Editing a nanobody against a bacterial patatin family protein

The target is a bacterial patatin family protein, possibly a single domain of it: MNKVGLVLEGGGMRGLYTGGVLDFFLDKGLLFQDIIGVSAGACNAVSYISRQRGRNFKVNTDYVGDKRYLSFEGMIKRGSIFGMDFLFEEIPDKLVPFDYETYYNSNMHLTIVVTNCETGEPEYLDGGHKSLVNRYLRASSSIPMFAPIVEIEGKKYLDGGTADSIPIQFSKERGNTKQIVVVTRNEGY

The starting nanobody, numbered sequentially and not by an antibody scheme, is: QVQLQESGGGLVQAGGSLRLSCTYSGQDLSNVAMGWFRQAPGKERETVATISGYNGRAQYADAVKGRFTISRDNAKDTVYLEMNSLKPEDTAVYYCASGRGTWRPKSFSNWGQGTQVTVSS

This is the structural model for those sequences.
């Protein structure tokens, strides 16, 4: 039996390409069971797992001009150019509701990649933690110099792309014999 | 504070079976990832099997696939490792762990003391 790992690179602040690819997978009924996401890739994955076609597009485009989402004023007030509370609390809870029930009842497993600030090594977080998944997504997306580090249970984390931007080796270690990799870098990487 | 206690280790002949148990207390871990890890003398701790915080989805190292089964009984606050067709290479201290992570030992934060499994040829 071939096991396929879906590997989603972070790269790019909006992640529109990855969101479109995942919506296409939903349209075709392609439901990958083992998903490893980094930064924006992990954020896009949660809508795919919750089966909310089109949600990634709304999250990535409807608020791009909103000061709560991205602003220099936010860097002064919050220590972050990105509005992390807006992105990971207001949007999923109010503005573009996230279907937590469908997500947690899914047969699809998400691994969220972060970088441990103390060791510089990657850590692979279980996206099934019902109380912490949004905090894991926040940590995975906390790009150095653009967003603050995130502390979770005594450990300090930042964006997973620093330590493992395309976690193919992790996918292989879990027994996936094939990998589908969605990259967001410019050509020539 | 989470406490993890392994049991069920011992000496067994090659081809034999053992069932390891890991009881936990101090927190509800029903939706938290757990796993079994092992460390042979002079070697790094390695992953044997993990079980997700989702619907109990399990993943196995290639070396144990088809021989070992991880399972969880939330009513008893216990995670099991059923080990069949044991080989001398399976000799190690076996650790139970829980935490935020999956698969790699460094991604888990709470560890038991370990139980010795020795497989004689």
């Amino acid at each position: 039996m071939n096991k396929v790992g879906l590997v989603l690179e972070g790269g790019g602040m909006r992640g529109l390409y990855t969101g479109g690819v995942l919506d296409f997978f939903l349209d075709k009924g392609l439901l990958f069971q083992d998903i490893i996401g980094v930064s924006a890739g992990a954020c896009n994955a949660v809508s795919y797992i919750s089966r909310q076609r089109g949600r990634n597009f709304k999250v990535n485009t409807d608020y791009v001009g909103d000061k709560r989402y991205l602003s220099f004023e936010g860097m002064i007030k919050r220590g972050s150019i990105f509005g992390m509370d807006f992105l990971f609390e207001e949007i999923p809870d109010k503005l573009v509701p996230f279907d937590y029930e469908t997500y947690y009842n899914s047969n699809m497993h998400l691994t969220i990649v972060v970088t441990n600030c103390e060791t510089g090594e990657p850590e692979y977080l279980d996206g099934g933690h019902k109380s912490l998944v949004n905090r894991y997504l926040r940590a995975s997306s906390s790009i150095p110099m653009f967003a603050p580090i995130v502390e979770i249970e005594g450990k300090k984390y930042l964006d997973g792309g620093t330590a493992d931007s395309i976690p193919i080796q992790f996918s292989k270690e879990r027994g996936n014999t094939k990998q589908i990799v969605v990259v967001t870098r410019n050509e020539g990487y | 504070q989470v406490q993890l206690q392994e049991s069920g280790g011992g000496l067994v002949q090659a081809g034999g079976s053992l069932r390891l148990s890991c009881t936990y207390s101090g927190q509800d871990l029903s939706n938290v990832a757990m796993g079994w890890f092992r460390q042979a003398p002079g070697k790094e701790r390695e992953t044997v099997a993990t079980i997700s915080g989702y619907n109990g989805r399990a993943q196995y190292a290639d070396a144990v696939k088809g021989r070992f089964t991880i399972s969880r009984d939330n009513a008893k606050d216990t995670v099991y490792l059923e080990m069949n067709s044991l080989k001398p290479e399976d000799t190690a201290v076996y650790y139970c762990a829980s935490g935020r992570g999956t698969w790699r030992p460094k991604s888990f934060s709470n560890w038991g003391q370990g139980t010795q499994v020795t497989v004689s040829s």

All structures and binding changes here are computed predictions, not laboratory measurements.

The first design makes the edit A33P in CDR1, where the alanine rests against target D126. Our model estimates that this leaves binding about the same. The proline keeps that contact and also reaches target H129, apparently to little effect. The starting design remains the running best.

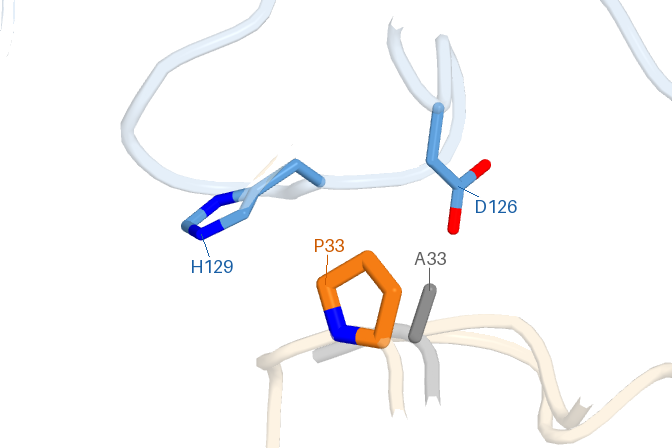
A33P beside target D126 and H129, with the old side chain gray, the new one orange and target residues blue. Each close-up shows one of several predicted models, with close polar atoms joined by dashes; a bond that most other predictions lack is treated as absent in the text.

G53A changes a CDR2 glycine whose backbone hydrogen-bonds to target D126. The variant is predicted to bind more strongly than the running best, and G53A is carried forward. The backbone bond survives, the alanine meets target H129, and binder N31 gains hydrogen bonds to target H129 and K130. A closer fit to this target loop may outweigh the contacts that binder S52 and Y54 give up.

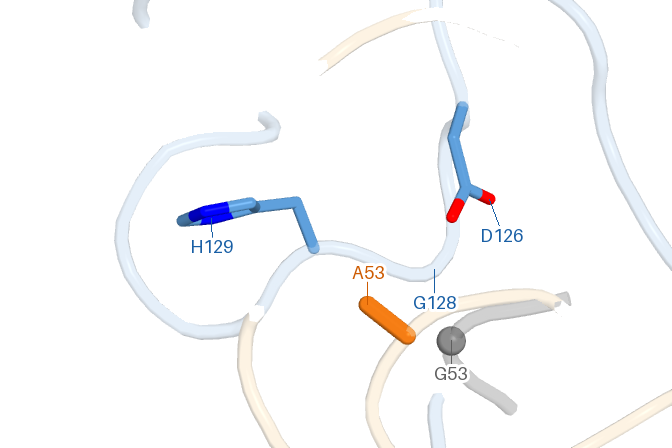
G53A with target D126, G128 and H129.

R100L replaces a CDR3 arginine that pairs backbones with target D126, contacts H129 and L132, and forms a salt bridge with E153. The modelled interaction benefits, and R100L joins G53A in the running best. Leucine keeps the backbone pairing and lies against target Y136, I152 and E153, while binder S107 gains a hydrogen bond to the backbone of target Y124. In this setting, nonpolar contact seems to make up for the salt bridge.

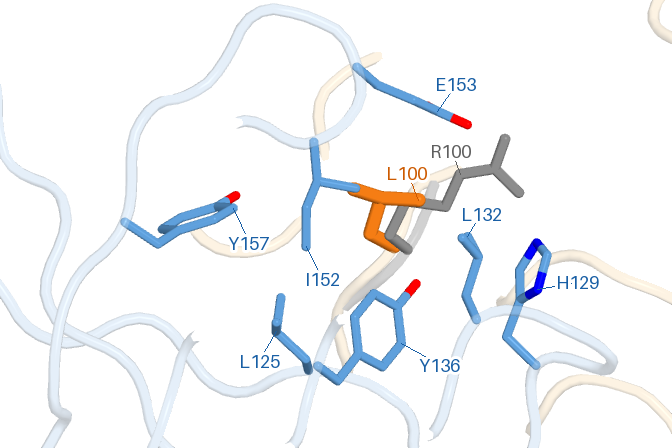
R100L among target H129, L132, Y136, I152 and E153.

The next design combines A53G and L100P. Both old residues bond to target D126 through their backbones, with the alanine touching H129 and the leucine Y136, I152 and E153. Once the pair is introduced, the predicted interaction persists about unaltered, so neither edit is kept. Glycine loses target H129, proline sits against target L125, Y136 and I152, and both backbone bonds remain. The edits may offset each other, or each may matter little.

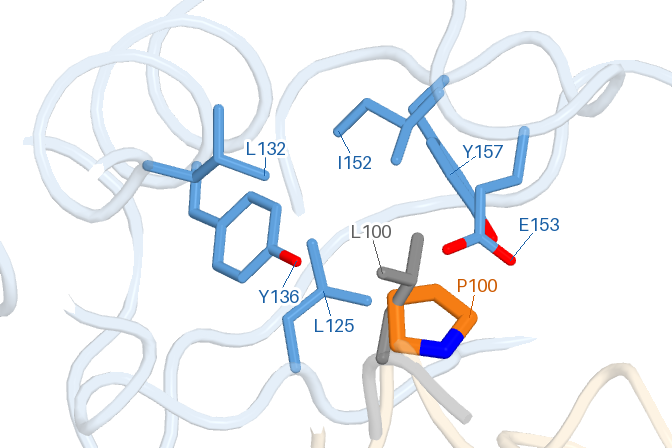
L100P near target L125, Y136, I152 and E153.

W103Y alters the CDR3 tryptophan that lies on target helix residues F170, E173 and R174 and hydrogen-bonds to the E173 backbone. Our model estimates that the edit diminishes binding, and W103 stays. Tyrosine retains all those partners, though binder S107 loses its bond to target Y124. The contacts explain little here, but the smaller ring may cover the helix less fully.

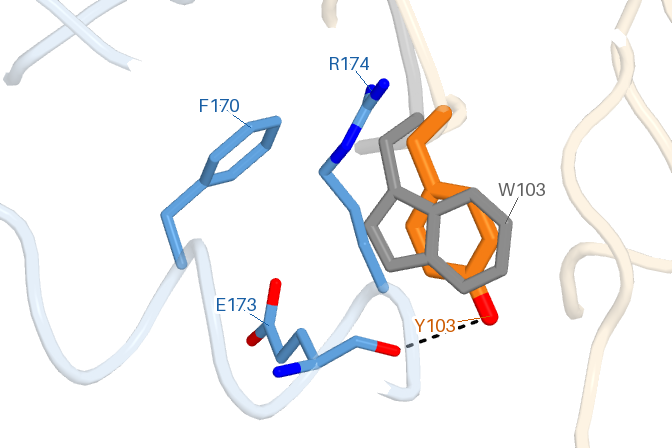
W103Y against target F170, E173 and R174.

R104F replaces the adjacent CDR3 arginine, which leans on target Y124 and F170, hydrogen-bonds to Y124 and forms a salt bridge with E173. This variant is expected to bind less strongly than the running best and is set aside. Phenylalanine touches the same residues without either polar interaction, and the binder's S107 bond is lost too. The site probably prefers a positive charge beside target E173.

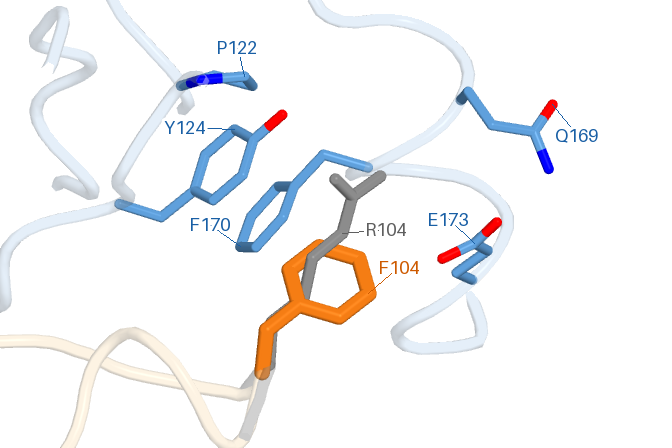
R104F with target Y124, F170 and E173.

T102E changes a CDR3 threonine that fits against target T111 and Y124, pairs backbones with Y124 and hydrogen-bonds to R174. The computed interaction suffers, so T102 is retained. Glutamate gains a salt bridge with target R174 and hydrogen bonds to H109 and T111, but it also brings its negative charge close to target D126. That repulsion, with the cost of burying a larger charged group, may outweigh the new bonds.

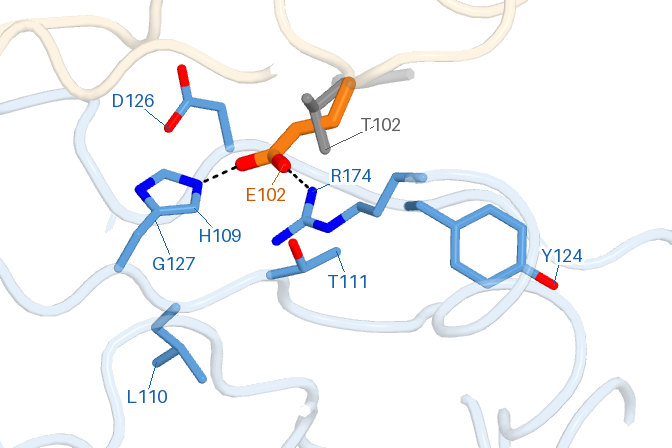
T102E among target H109, T111, Y124, D126 and R174.

R57N shortens a CDR2 side chain that lies along target Q33 and H109. With it in place, predicted binding is essentially unchanged, and the running best stands. Asparagine touches target N107 and H109 and bonds to the backbone of target S106. Binder S52 gains a hydrogen bond while binder N31, L100 and R104 shed contacts, which suggests an even trade.

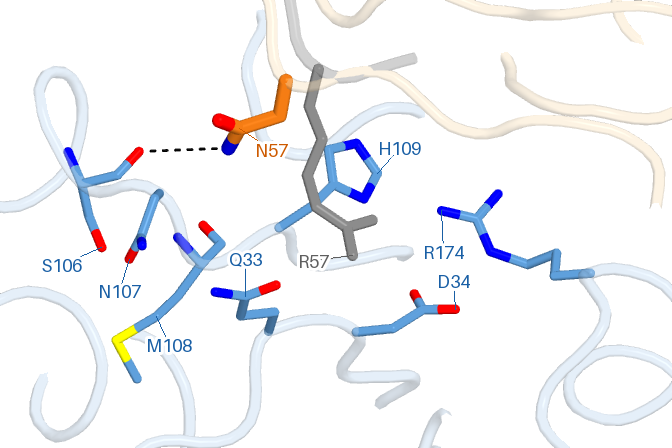
R57N near target Q33, S106, N107 and H109.

A53V enlarges the CDR2 alanine that bonds to target D126 and touches H129. By our model's estimate, binding drops, and the alanine is kept. Valine loses the backbone bond and the H129 contact, only grazing D126, and binder N31 lets go of target K130. The branched side chain is probably too bulky for the loop to seat closely.

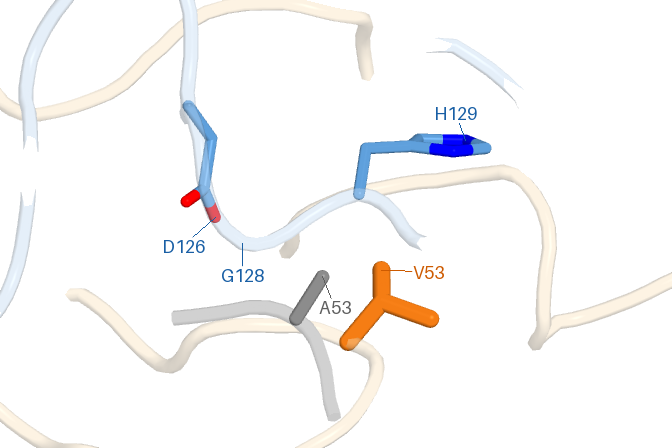
A53V beside target D126, G128 and H129.

Y54W replaces the CDR2 tyrosine that rests on target Y104 and K130 and hydrogen-bonds to the latter. The variant is predicted to bind more weakly than the running best and is dropped. Tryptophan reaches a broad patch including target I49, Y103, Y104, M108 and L110 and bonds to the Y103 backbone, while binder A53 loses target H129. The added contacts do not explain the result, though accommodating the larger ring may strain the loop.

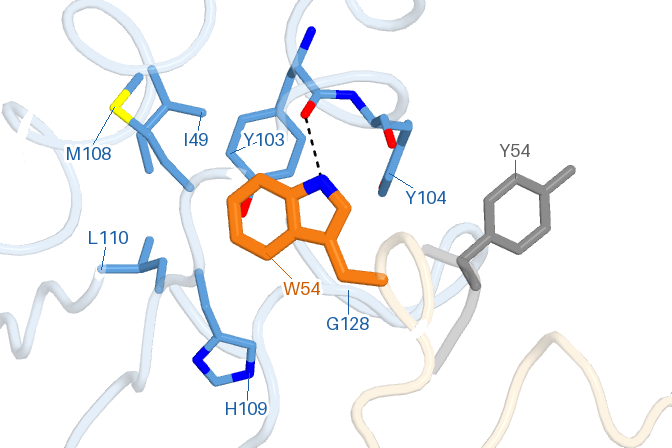
Y54W among target I49, Y103, Y104, M108 and L110.

R57F and Q59N come together in CDR2, where the arginine touches target Q33 and H109 and the glutamine touches target R174. The modelled interaction benefits, and both edits enter the running best. Phenylalanine spreads over target Q33, D34 and H109, asparagine adds a hydrogen bond to R174, and binder S52 bonds to target H109 and D126. Binder A53 and L100 lose some packing. CDR2 may sit better overall, but neither edit can be credited alone.

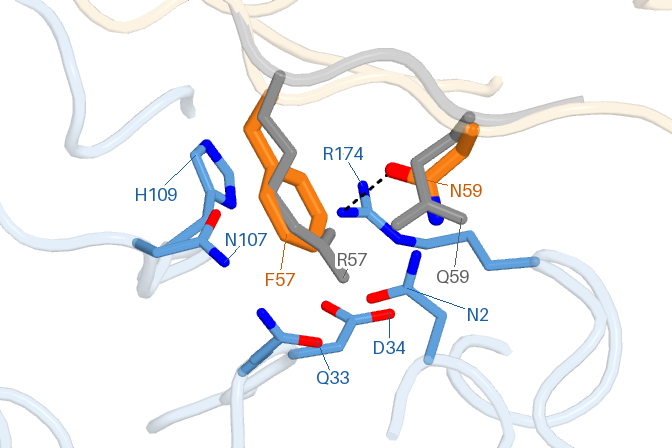
R57F and Q59N with target Q33, D34, H109 and R174.

A53G and L100R restore two starting residues. At this point both the alanine and the leucine bond to target D126 through their backbones, and the leucine also bonds to Y136 and touches E153. Once they are reverted, the computed interaction holds about steady, and the running best keeps A53 and L100. Both D126 bonds persist and arginine recovers its salt bridge with target E153. The earlier advantage of alanine and leucine therefore seems to depend on the surrounding residues.

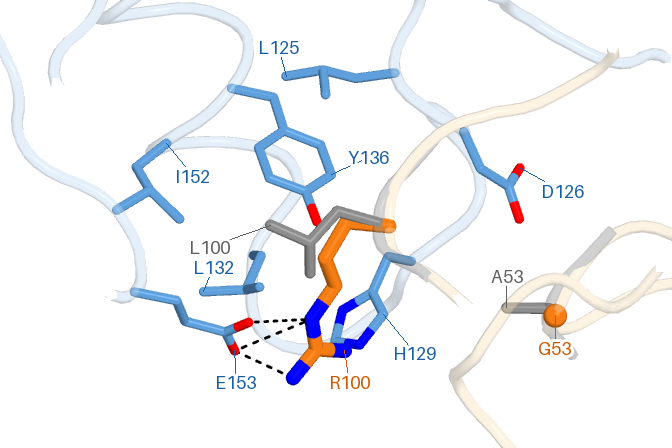
L100R and A53G near target D126, H129, L132 and E153.

L100V and R104P both fall in CDR3. The leucine engages target D126, Y136 and E153, and the arginine engages target Y124, F170 and E173. Our model estimates that the pair diminishes binding sharply, and it is discarded. The binder cannot be placed reliably, so there are no new contacts to read. Proline removes the positive charge and may distort the loop, but its effect cannot be separated from the valine's.

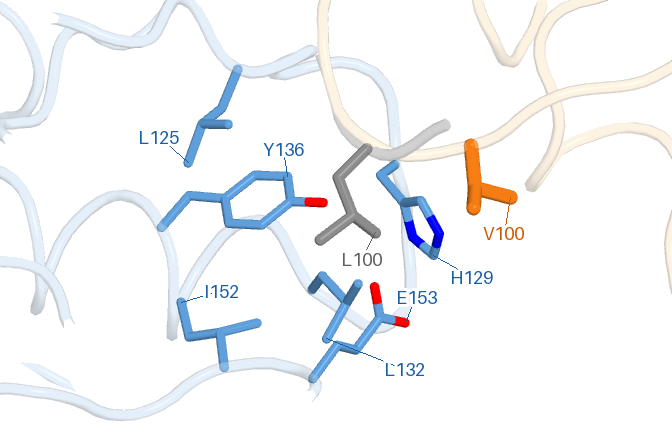
L100V with target L125, Y136, I152 and E153.

A53K and G101I replace the CDR2 alanine bonded to target D126 and a CDR3 glycine that only brushes target Y124, L125 and D126. The variant is expected to bind far less strongly than the running best and is not kept. No trustworthy bound arrangement emerges. Either larger side chain could crowd the target strand around D126, and the two are not tested separately.

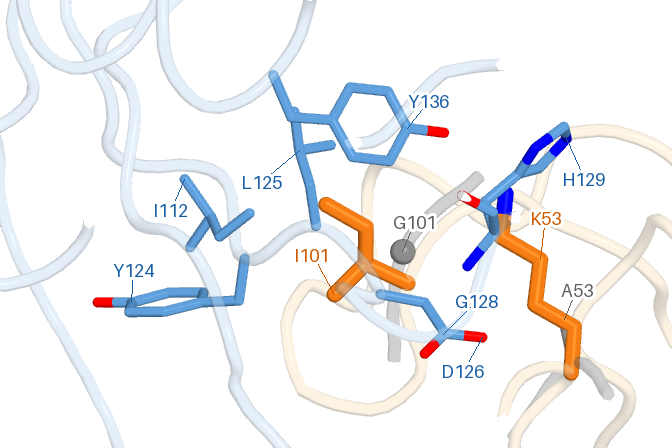
G101I and A53K laid onto the earlier design's pose, near target Y124, L125, D126 and H129.

R104K and S107T are both CDR3 edits. The arginine lies on target Y124 and F170 and pairs with E173, while the serine now hardly reaches Y124. The predicted interaction is largely unaffected, and the running best is unchanged. Lysine reproduces the packing and the salt bridge, and threonine touches target E123. This fits the idea that a long, positive side chain is what matters at binder position 104.

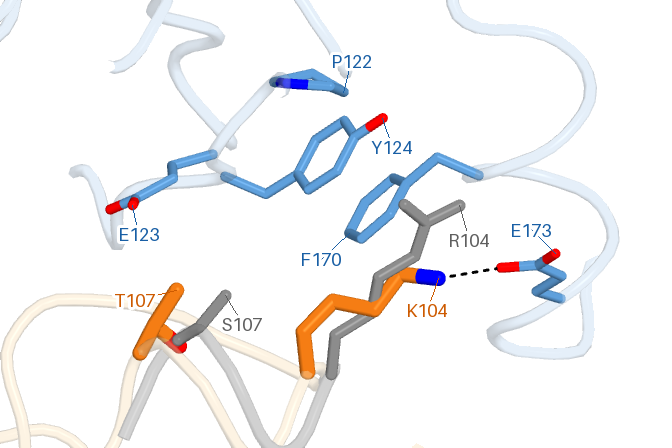
R104K and S107T beside target E123, Y124, F170 and E173.

S109D changes a CDR3 serine with no consistent target contact. Once it is introduced, modelled binding stays about where it was, and the edit is not adopted. Aspartate forms a salt bridge with target K155, but at the edge of the interface, competition from water probably leaves such a pair worth little.

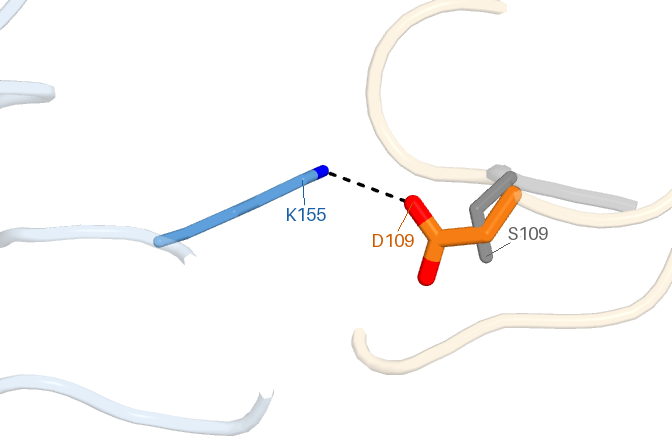
S109D with target K155.

The best design overall carries G53A, R57F, Q59N and R100L. It is predicted to bind far better than the start, with moderate confidence in the modelled interface. Its sequence is: QVQLQESGGGLVQAGGSLRLSCTYSGQDLSNVAMGWFRQAPGKERETVATISAYNGFANYADAVKGRFTISRDNAKDTVYLEMNSLKPEDTAVYYCASGLGTWRPKSFSNWGQGTQVTVSS

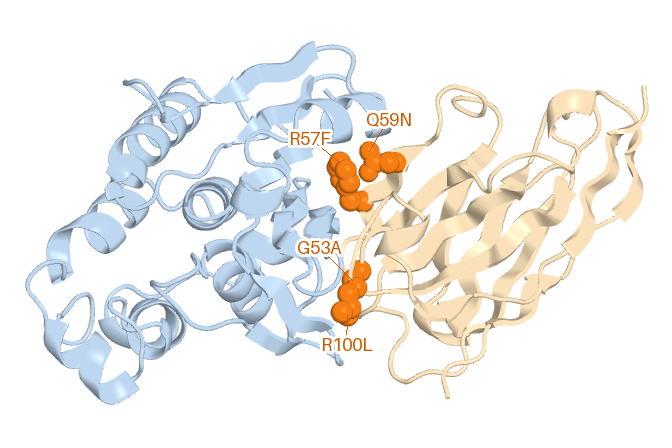
The whole final complex, with the target pale blue, the binder pale orange and side chains that differ from the start as orange spheres.

The predictions favor a binder whose CDR3 pairs backbones with the target strand, position 100 to target D126 and position 102 to target Y124. Binder position 102 does better with threonine than glutamate, 103 with tryptophan than tyrosine against the target helix, and 104 with a positive side chain facing target E173. Position 100 looks more permissive: leucine helps in one setting, but proline and arginine each keep pace when paired with glycine at 53.

In CDR2, the predictions favor alanine or glycine at 53 to preserve the bond to target D126, tyrosine over tryptophan at 54, and F57 together with N59 across target H109 and R174. They argue against bulk at binder position 53, an acidic side chain near target D126, and losing the charge at binder position 104, and most strongly against L100V with R104P and A53K with G101I. Extra contacts or a peripheral salt bridge do not by themselves improve predicted binding.